Mutating a nanobody against ribosomal protein eS24

The target was small ribosomal subunit protein eS24 from Nanoarchaeota: MEINIINREKNELFNREELVVKIDHKNEATPKRDDIKSKVAAMVGKDDKLVVVRKIITEYGKQSSKAYINVYDDQNLLLKLEPKHILKRNKIIQ

The starting nanobody, numbered sequentially rather than by an antibody scheme, was: EVQLQESGGGLVQAGGSLRLSCAASGSGFRLYELGWYRQAPGKQREVVAVISDIGVTGYVDSVKGRFTISRDNAKNTVYLQMNSLKPEDTAVYYCNVKHVYYFEILEWGKGTLVTVSS

This is the structural model for those sequences.
Amino acid sequence: MEINIINREKNELFNREELVVKIDHKNEATPKRDDIKSKVAAMVGKDDKLVVVRKIITEYGKQSSKAYINVYDDQNLLLKLEPKHILKRNKIIQ
Amino acid sequence: EVQLQESGGGLVQAGGSLRLSCAASGSGFRLYELGWYRQAPGKQREVVAVISDIGVTGYVDSVKGRFTISRDNAKNTVYLQMNSLKPEDTAVYYCNVKHVYYFEILEWGKGTLVTVSS
Repeated sequence: MEINIINREKNELFNREELVVKIDHKNEATPKRDDIKSKVAAMVGKDDKLVVVRKIITEYGKQSSKAYINVYDDQNLLLKLEPKHILKRNKIIQ
Repeated sequence: EVQLQESGGGLVQAGGSLRLSCAASGSGFRLYELGWYRQAPGKQREVVAVISDIGVTGYVDSVKGRFTISRDNAKNTVYLQMNSLKPEDTAVYYCNVKHVYYFEILEWGKGTLVTVSS
């Protein structure tokens, strides 16, 4: 799969980056959350426990997806700001 | 389509209080980050306070301890309680709603004037 960052903005008062990425997976299965998370972490030079995938949307009739991702510098802030079900889905908590 | 309805602005003496309200139409309010911004004459619009989808708040340093942002999901409404008002708080105040998935500002309020006299 090929991943491209199509938007990257800072949320100043919450001190996090908000990323929109496009994933091209033509002739492949829809990528798993863990795979997107790991590749985006590598692309932005962060530990993958500082990267939270909030939403993945596969485009109808296309073999591409968009993912909406928060990137933190600080895990304590991440734990404060992210809903528990998102933390579990991202394997940050049990 | 989100519509915003603001209220609560006005003229107040220094040291006084005002409470701003902003009601949002439609469904999906639980998925919004809500914010209050202000623009003083000749200045750029600046963020004052934000509240996340799960109720975590953030404030600009100049209003910490004096202003409180809150949300009522049952009423689709965000509030700004402004206490200990100072003349430098004089500005047009705007609310906005931002979708937490798409990071998209869906709408801005039209603004309400707050004037703090000394």

All structures and outcomes here were computed, and none was confirmed by experiment.

The first mutant carried T57A in CDR2, where the threonine only grazed target F14. The mutation was predicted to improve binding, and this mutant became the parent. Alanine grazed F14 just as lightly, so the contacts did not explain the gain.

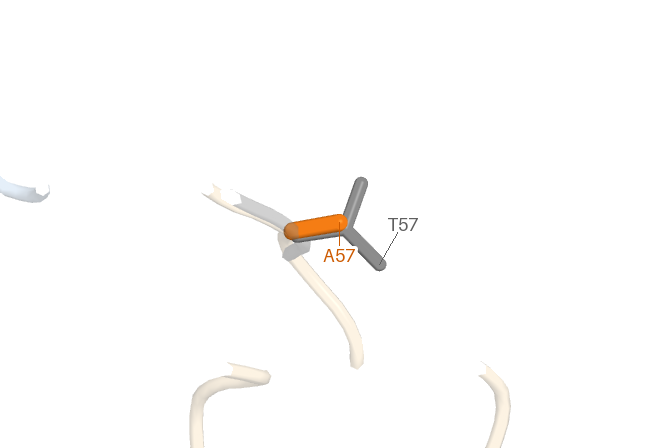
T57A is shown with the old side chain in gray and the new one in orange; no target residue, otherwise drawn in blue, is close enough to appear. Dashes in these pictures mark polar contacts in a single prediction; the text follows the consensus of the predictions, so the two can differ.

L31D replaced a CDR1 leucine that had no consistent contact with the target. It was predicted to be tolerated, without a gain, and the parent stayed. Aspartate also made no lasting contact, which probably left its charge little to act on.

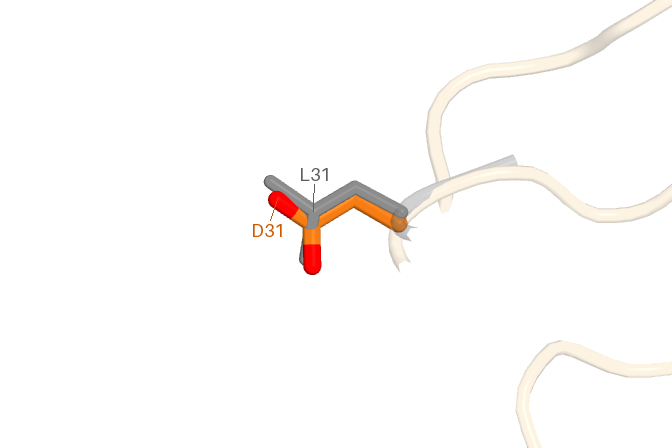
L31D is shown with no target residue near enough to draw.

A57T/Y101F restored the threonine beside target F14 and removed the hydroxyl from a CDR3 tyrosine lying against target K55. The pair was computed to be unfavorable and was dropped. Both contacts persisted. Undoing T57A could have accounted for the decline, leaving the effect of Y101F uncertain.

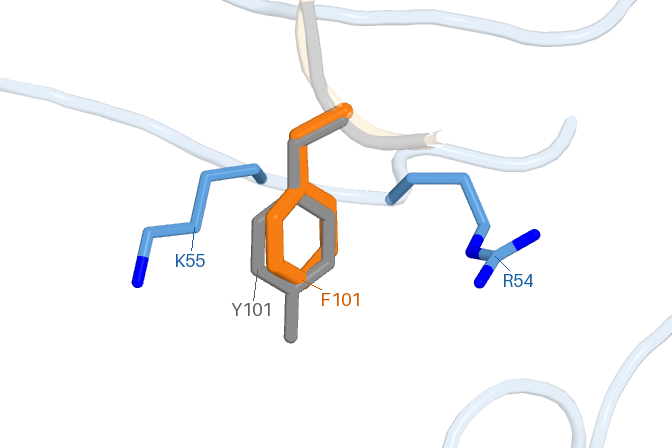
Y101F is shown with target R54 and K55.

D53E/Y102F altered a CDR2 aspartate that formed a salt bridge with target R54 and a CDR3 tyrosine resting on target I57 and Y68. This mutant was predicted to strengthen binding and became the parent. The longer glutamate kept the bridge and phenylalanine kept the ring contacts, so neither mutation stood out as the cause.

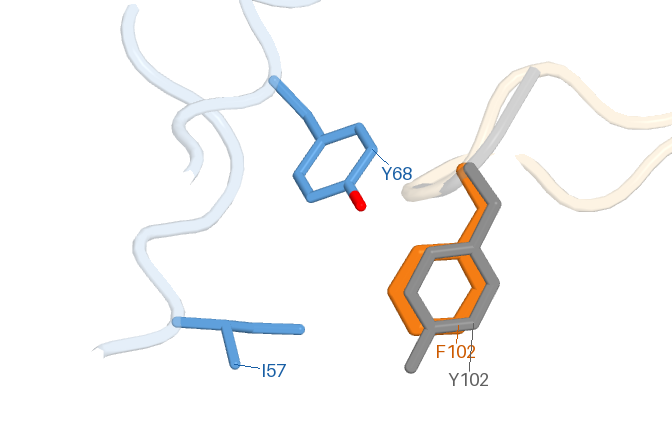
Y102F is shown with target I57 and Y68.

I54W/Y101F changed a CDR2 isoleucine touching target L81 and P83, along with the tyrosine that now lay against target R54 and K55. Binding was predicted to weaken sharply, and the parent was retained. W54 touched P83 but not L81, while F101 kept the tyrosine's contacts. The bulky indole may have fitted poorly, but the two effects could not be separated.

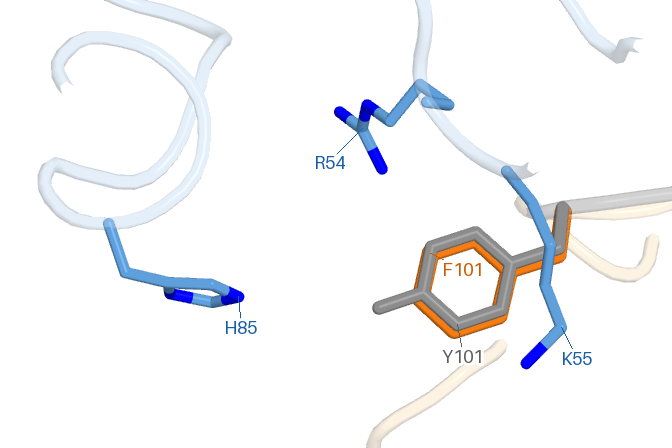
Y101F is shown with target R54, K55 and H85.

F102Y returned the hydroxyl to the ring on target I57 and Y68. It was computed to be neutral, so phenylalanine stayed. Tyrosine met the same residues. The hydroxyl apparently mattered little, which suggested that D53E had supplied the earlier gain, perhaps by reaching target R54 more comfortably.

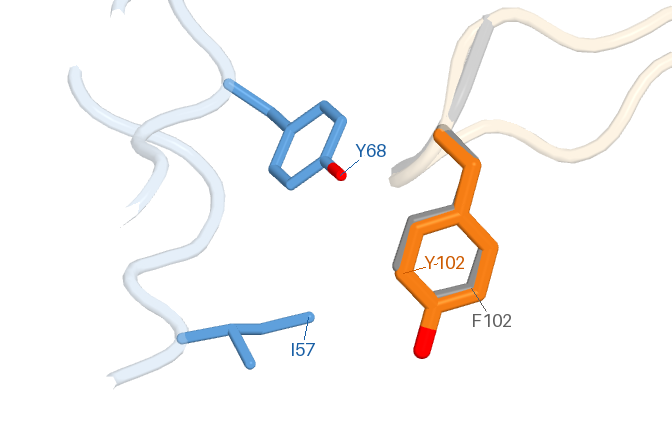
F102Y is shown with target I57 and Y68.

V56W enlarged a CDR2 valine that sat against the target's helical residues K80 and L81. The mutation was predicted to impair binding and was discarded. Tryptophan additionally reached target F14 and L77, and binder E53 met target P83, but binder E33 lost its hydrogen bond to target N11. The large ring may have shifted the binder, so a wider footprint need not mean a better fit.

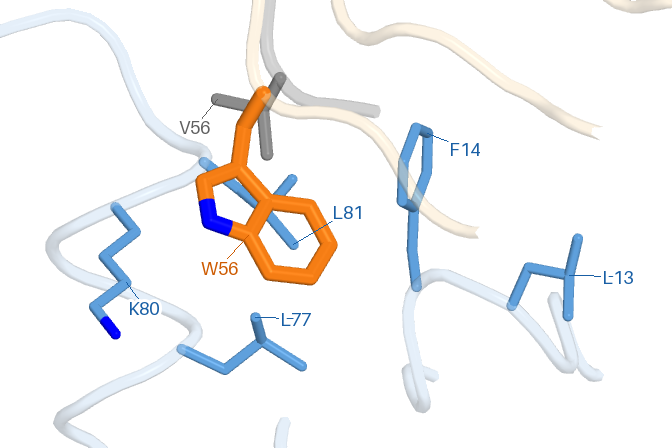
V56W is shown with target L13, F14, L77, K80 and L81.

V50W/V100A exchanged a CDR2 valine touching target L13 and F14 and a CDR3 valine that brushed target R54. The pair was predicted to leave binding essentially unchanged and was not kept. W50 retained the valine's contacts and hydrogen bonded to the L13 backbone, while A100 still brushed R54. Binder E33 lost its bond to target N11, possibly offsetting the new one.

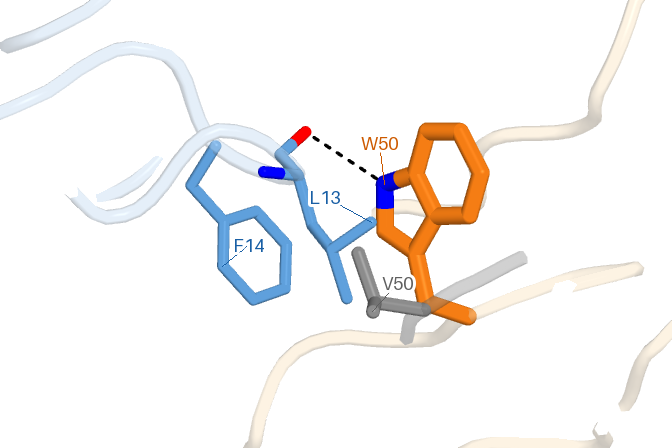
V50W is shown with target L13 and F14.

L106S replaced a CDR3 leucine that made no regular contact with the target. It was predicted to be advantageous, and the mutant became the parent. Serine also stayed clear, but binder K98 gained a salt bridge to target E9, binder Y101 a hydrogen bond to target H85, and binder F102 a contact with target K55. The small polar residue may have let the loop settle differently.

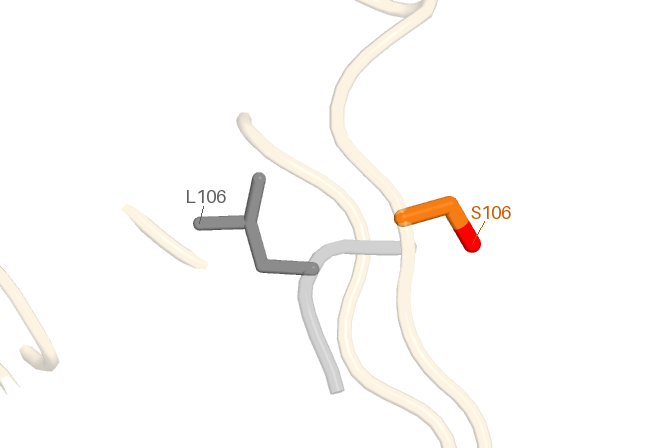
L106S is shown with no target residue within drawing range.

G58I/F102W changed a CDR2 glycine that skimmed target L13 and F14 and the phenylalanine on target K55, I57 and Y68. The combination was computed to be strongly unfavorable and was set aside. I58 pressed against L13 and F14, and W102 kept the ring's partners. Binder E53 and V100 gained contact with target P83 and R54, respectively, but binder S52 left target F14, and the hydrogen bonds to target N11 and H85 disappeared. The added bulk may have displaced the binder.

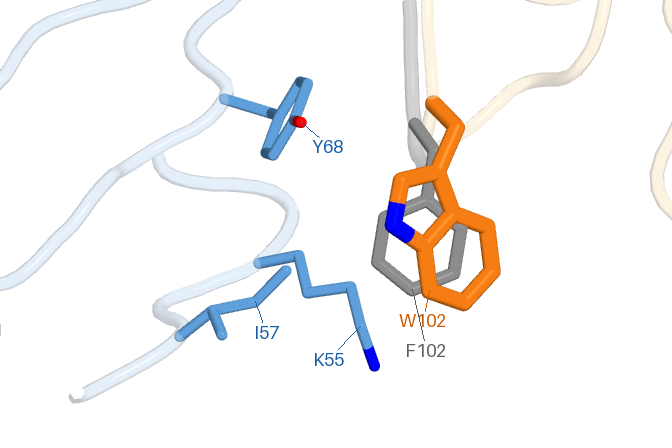
F102W is shown with target K55, I57 and Y68.

F103N replaced a CDR3 ring nestled against E18, L19, V20, Y68 and I69 on the target's strands. The mutation was predicted to be severely damaging, and the parent stood. Asparagine only skimmed E18, L19, V20 and Y68, and the contacts with target E9, H85 and K55 that had arrived with L106S were lost. A small amide probably could not cover this largely nonpolar patch or steady the loop.

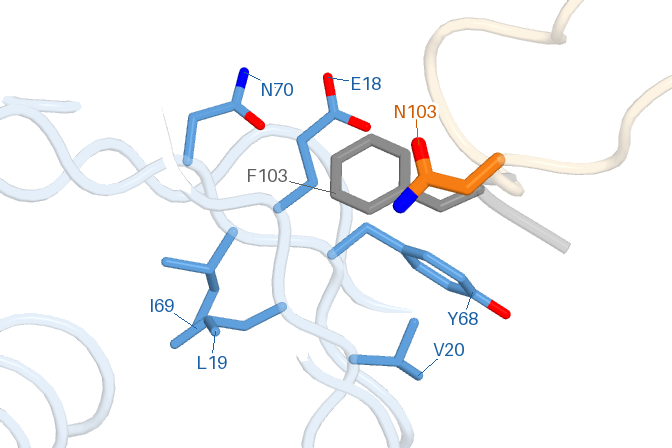
F103N is shown with target E18, L19, V20, Y68, I69 and N70.

V56I lengthened the valine beside target K80 and L81. No real change in binding was predicted, so valine remained. Isoleucine touched the same residues, suggesting room for an extra carbon, though not for tryptophan.

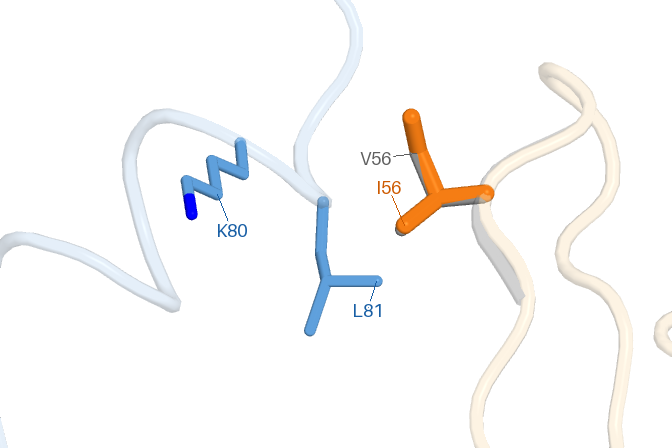
V56I is shown with target K80 and L81.

I54F put a ring in place of the isoleucine on target L81 and P83. It was predicted to be tolerated but brought no advantage and was not adopted. Phenylalanine kept only P83, and the hydrogen bonds to target N11 and H85 were lost. Losing L81 alone therefore seemed unlikely to explain the decline of I54W/Y101F.

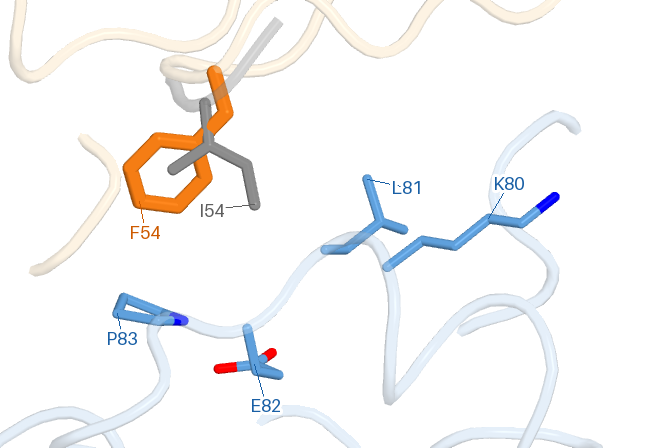
I54F is shown with target K80, L81, E82 and P83.

F103L put an aliphatic side chain where the ring met target E18, L19, V20, Y68 and I69. Binding was predicted to weaken, and phenylalanine was retained. Leucine held E18, V20 and Y68 but missed L19 and I69, and the contacts gained with L106S vanished again. Being hydrophobic probably helped relative to asparagine, but did not make up for the ring's shape.

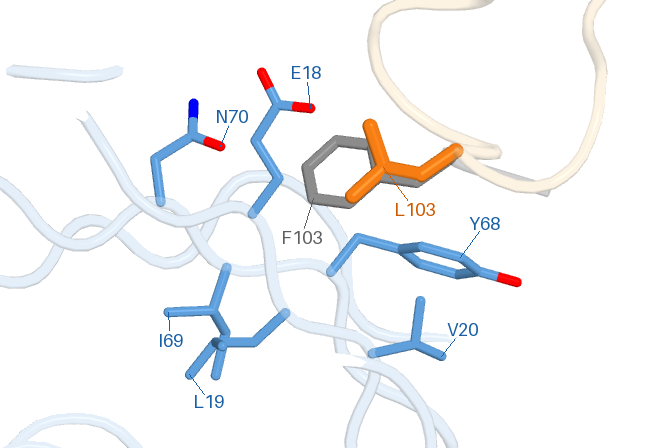
F103L is shown with target E18, L19, V20, Y68, I69 and N70.

F103W enlarged the same ring on the target's strands. This was predicted to impair binding greatly, leaving the parent in place. Tryptophan reached target N70 but lost V20, and binder F102 came away from target Y68. With smaller and larger replacements both faring worse, the site appeared closely matched to phenylalanine.

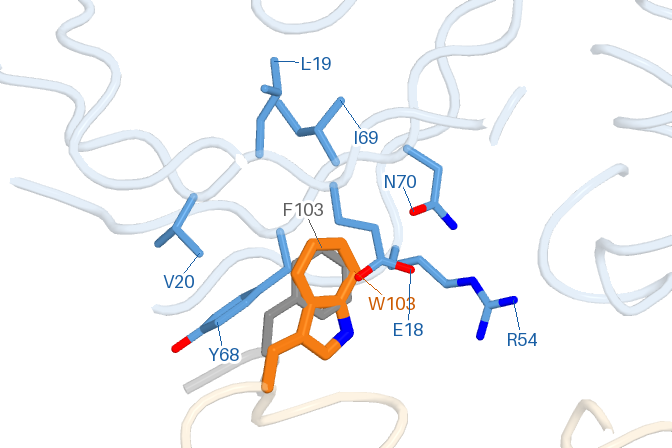
F103W is shown with target E18, L19, V20, R54, Y68, I69 and N70.

F102W was tried alone at the ring touching target K55, I57 and Y68. Its computed effect was negligible, and the parent stayed. Tryptophan kept those contacts, so this position seemed to accept varied aromatics. That implicated G58I, alone or in combination, in the large decline of G58I/F102W.

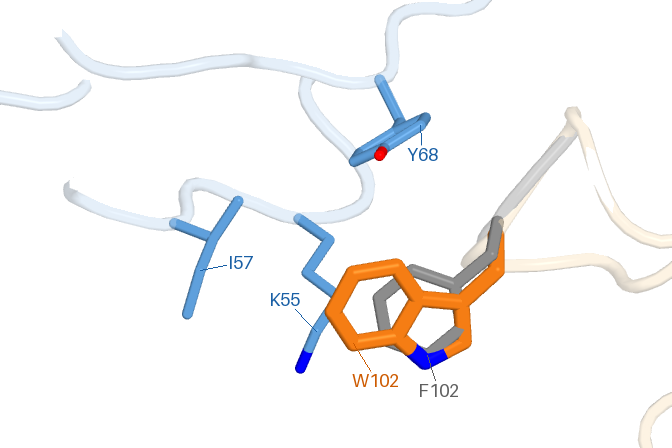
F102W is shown with target K55, I57 and Y68.

V50A/F103L shrank both the valine on target L13 and F14 and the ring on the target's strands. The mutant was computed to be unfavorable and was not carried forward. A50 kept only F14, L103 kept only E18 and Y68, and binder K98 lost its bridge to target E9. F103L alone had caused a comparable decline, so the role of V50A remained unclear.

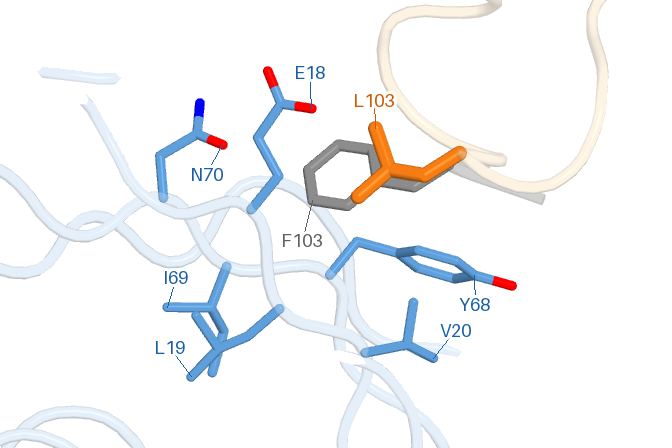
F103L is shown with target E18, L19, V20, Y68, I69 and N70.

V100A by itself trimmed the valine that brushed target R54. It was predicted to make little difference and was not kept. The backbone of A100 hydrogen bonded to R54, while binder Y101 lost its bond to target H85, perhaps an even trade.

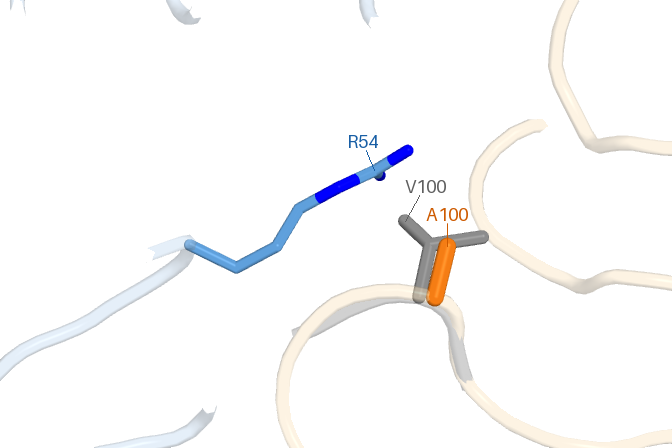
V100A is shown with target R54.

The best design carried D53E/T57A/Y102F/L106S and was predicted, with a confidently modelled interface, to bind far better than the starting nanobody: EVQLQESGGGLVQAGGSLRLSCAASGSGFRLYELGWYRQAPGKQREVVAVISEIGVAGYVDSVKGRFTISRDNAKNTVYLQMNSLKPEDTAVYYCNVKHVYFFEISEWGKGTLVTVSS

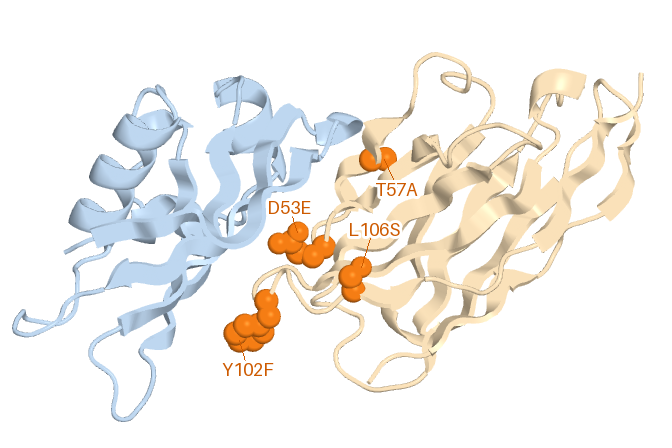
The final complex is shown with the target in pale blue, the binder in pale orange and the side chains that differ from the start as orange spheres.

The predictions favored a binder anchored on the target's strands by phenylalanine at 103, spanning target E18, L19, V20, Y68 and I69. Beside it, binder position 102 accepted any aromatic tried against target K55, I57 and Y68, and binder Y101 lay along target R54 and K55 while hydrogen bonding to H85. On the helical side, modest hydrophobic residues sufficed: binder V47 and V50 against target L13, V50 and S52 against target F14, I54 against target L81 and P83, and V56 against target K80 and L81.

Complementary charges completed the modelled interface. Binder E33 paired with target R16, E53 with target R54, K98 with target E9 and E18, and E104 with target K66, although of these binder positions only 53 was varied. The predictions also favored alanine at binder position 57 and serine at 106, despite little or no direct contact. They argued against replacing F103, against tryptophan at 56 and, less certainly because the evidence came from paired mutations, against tryptophan at 54 or isoleucine in place of G58.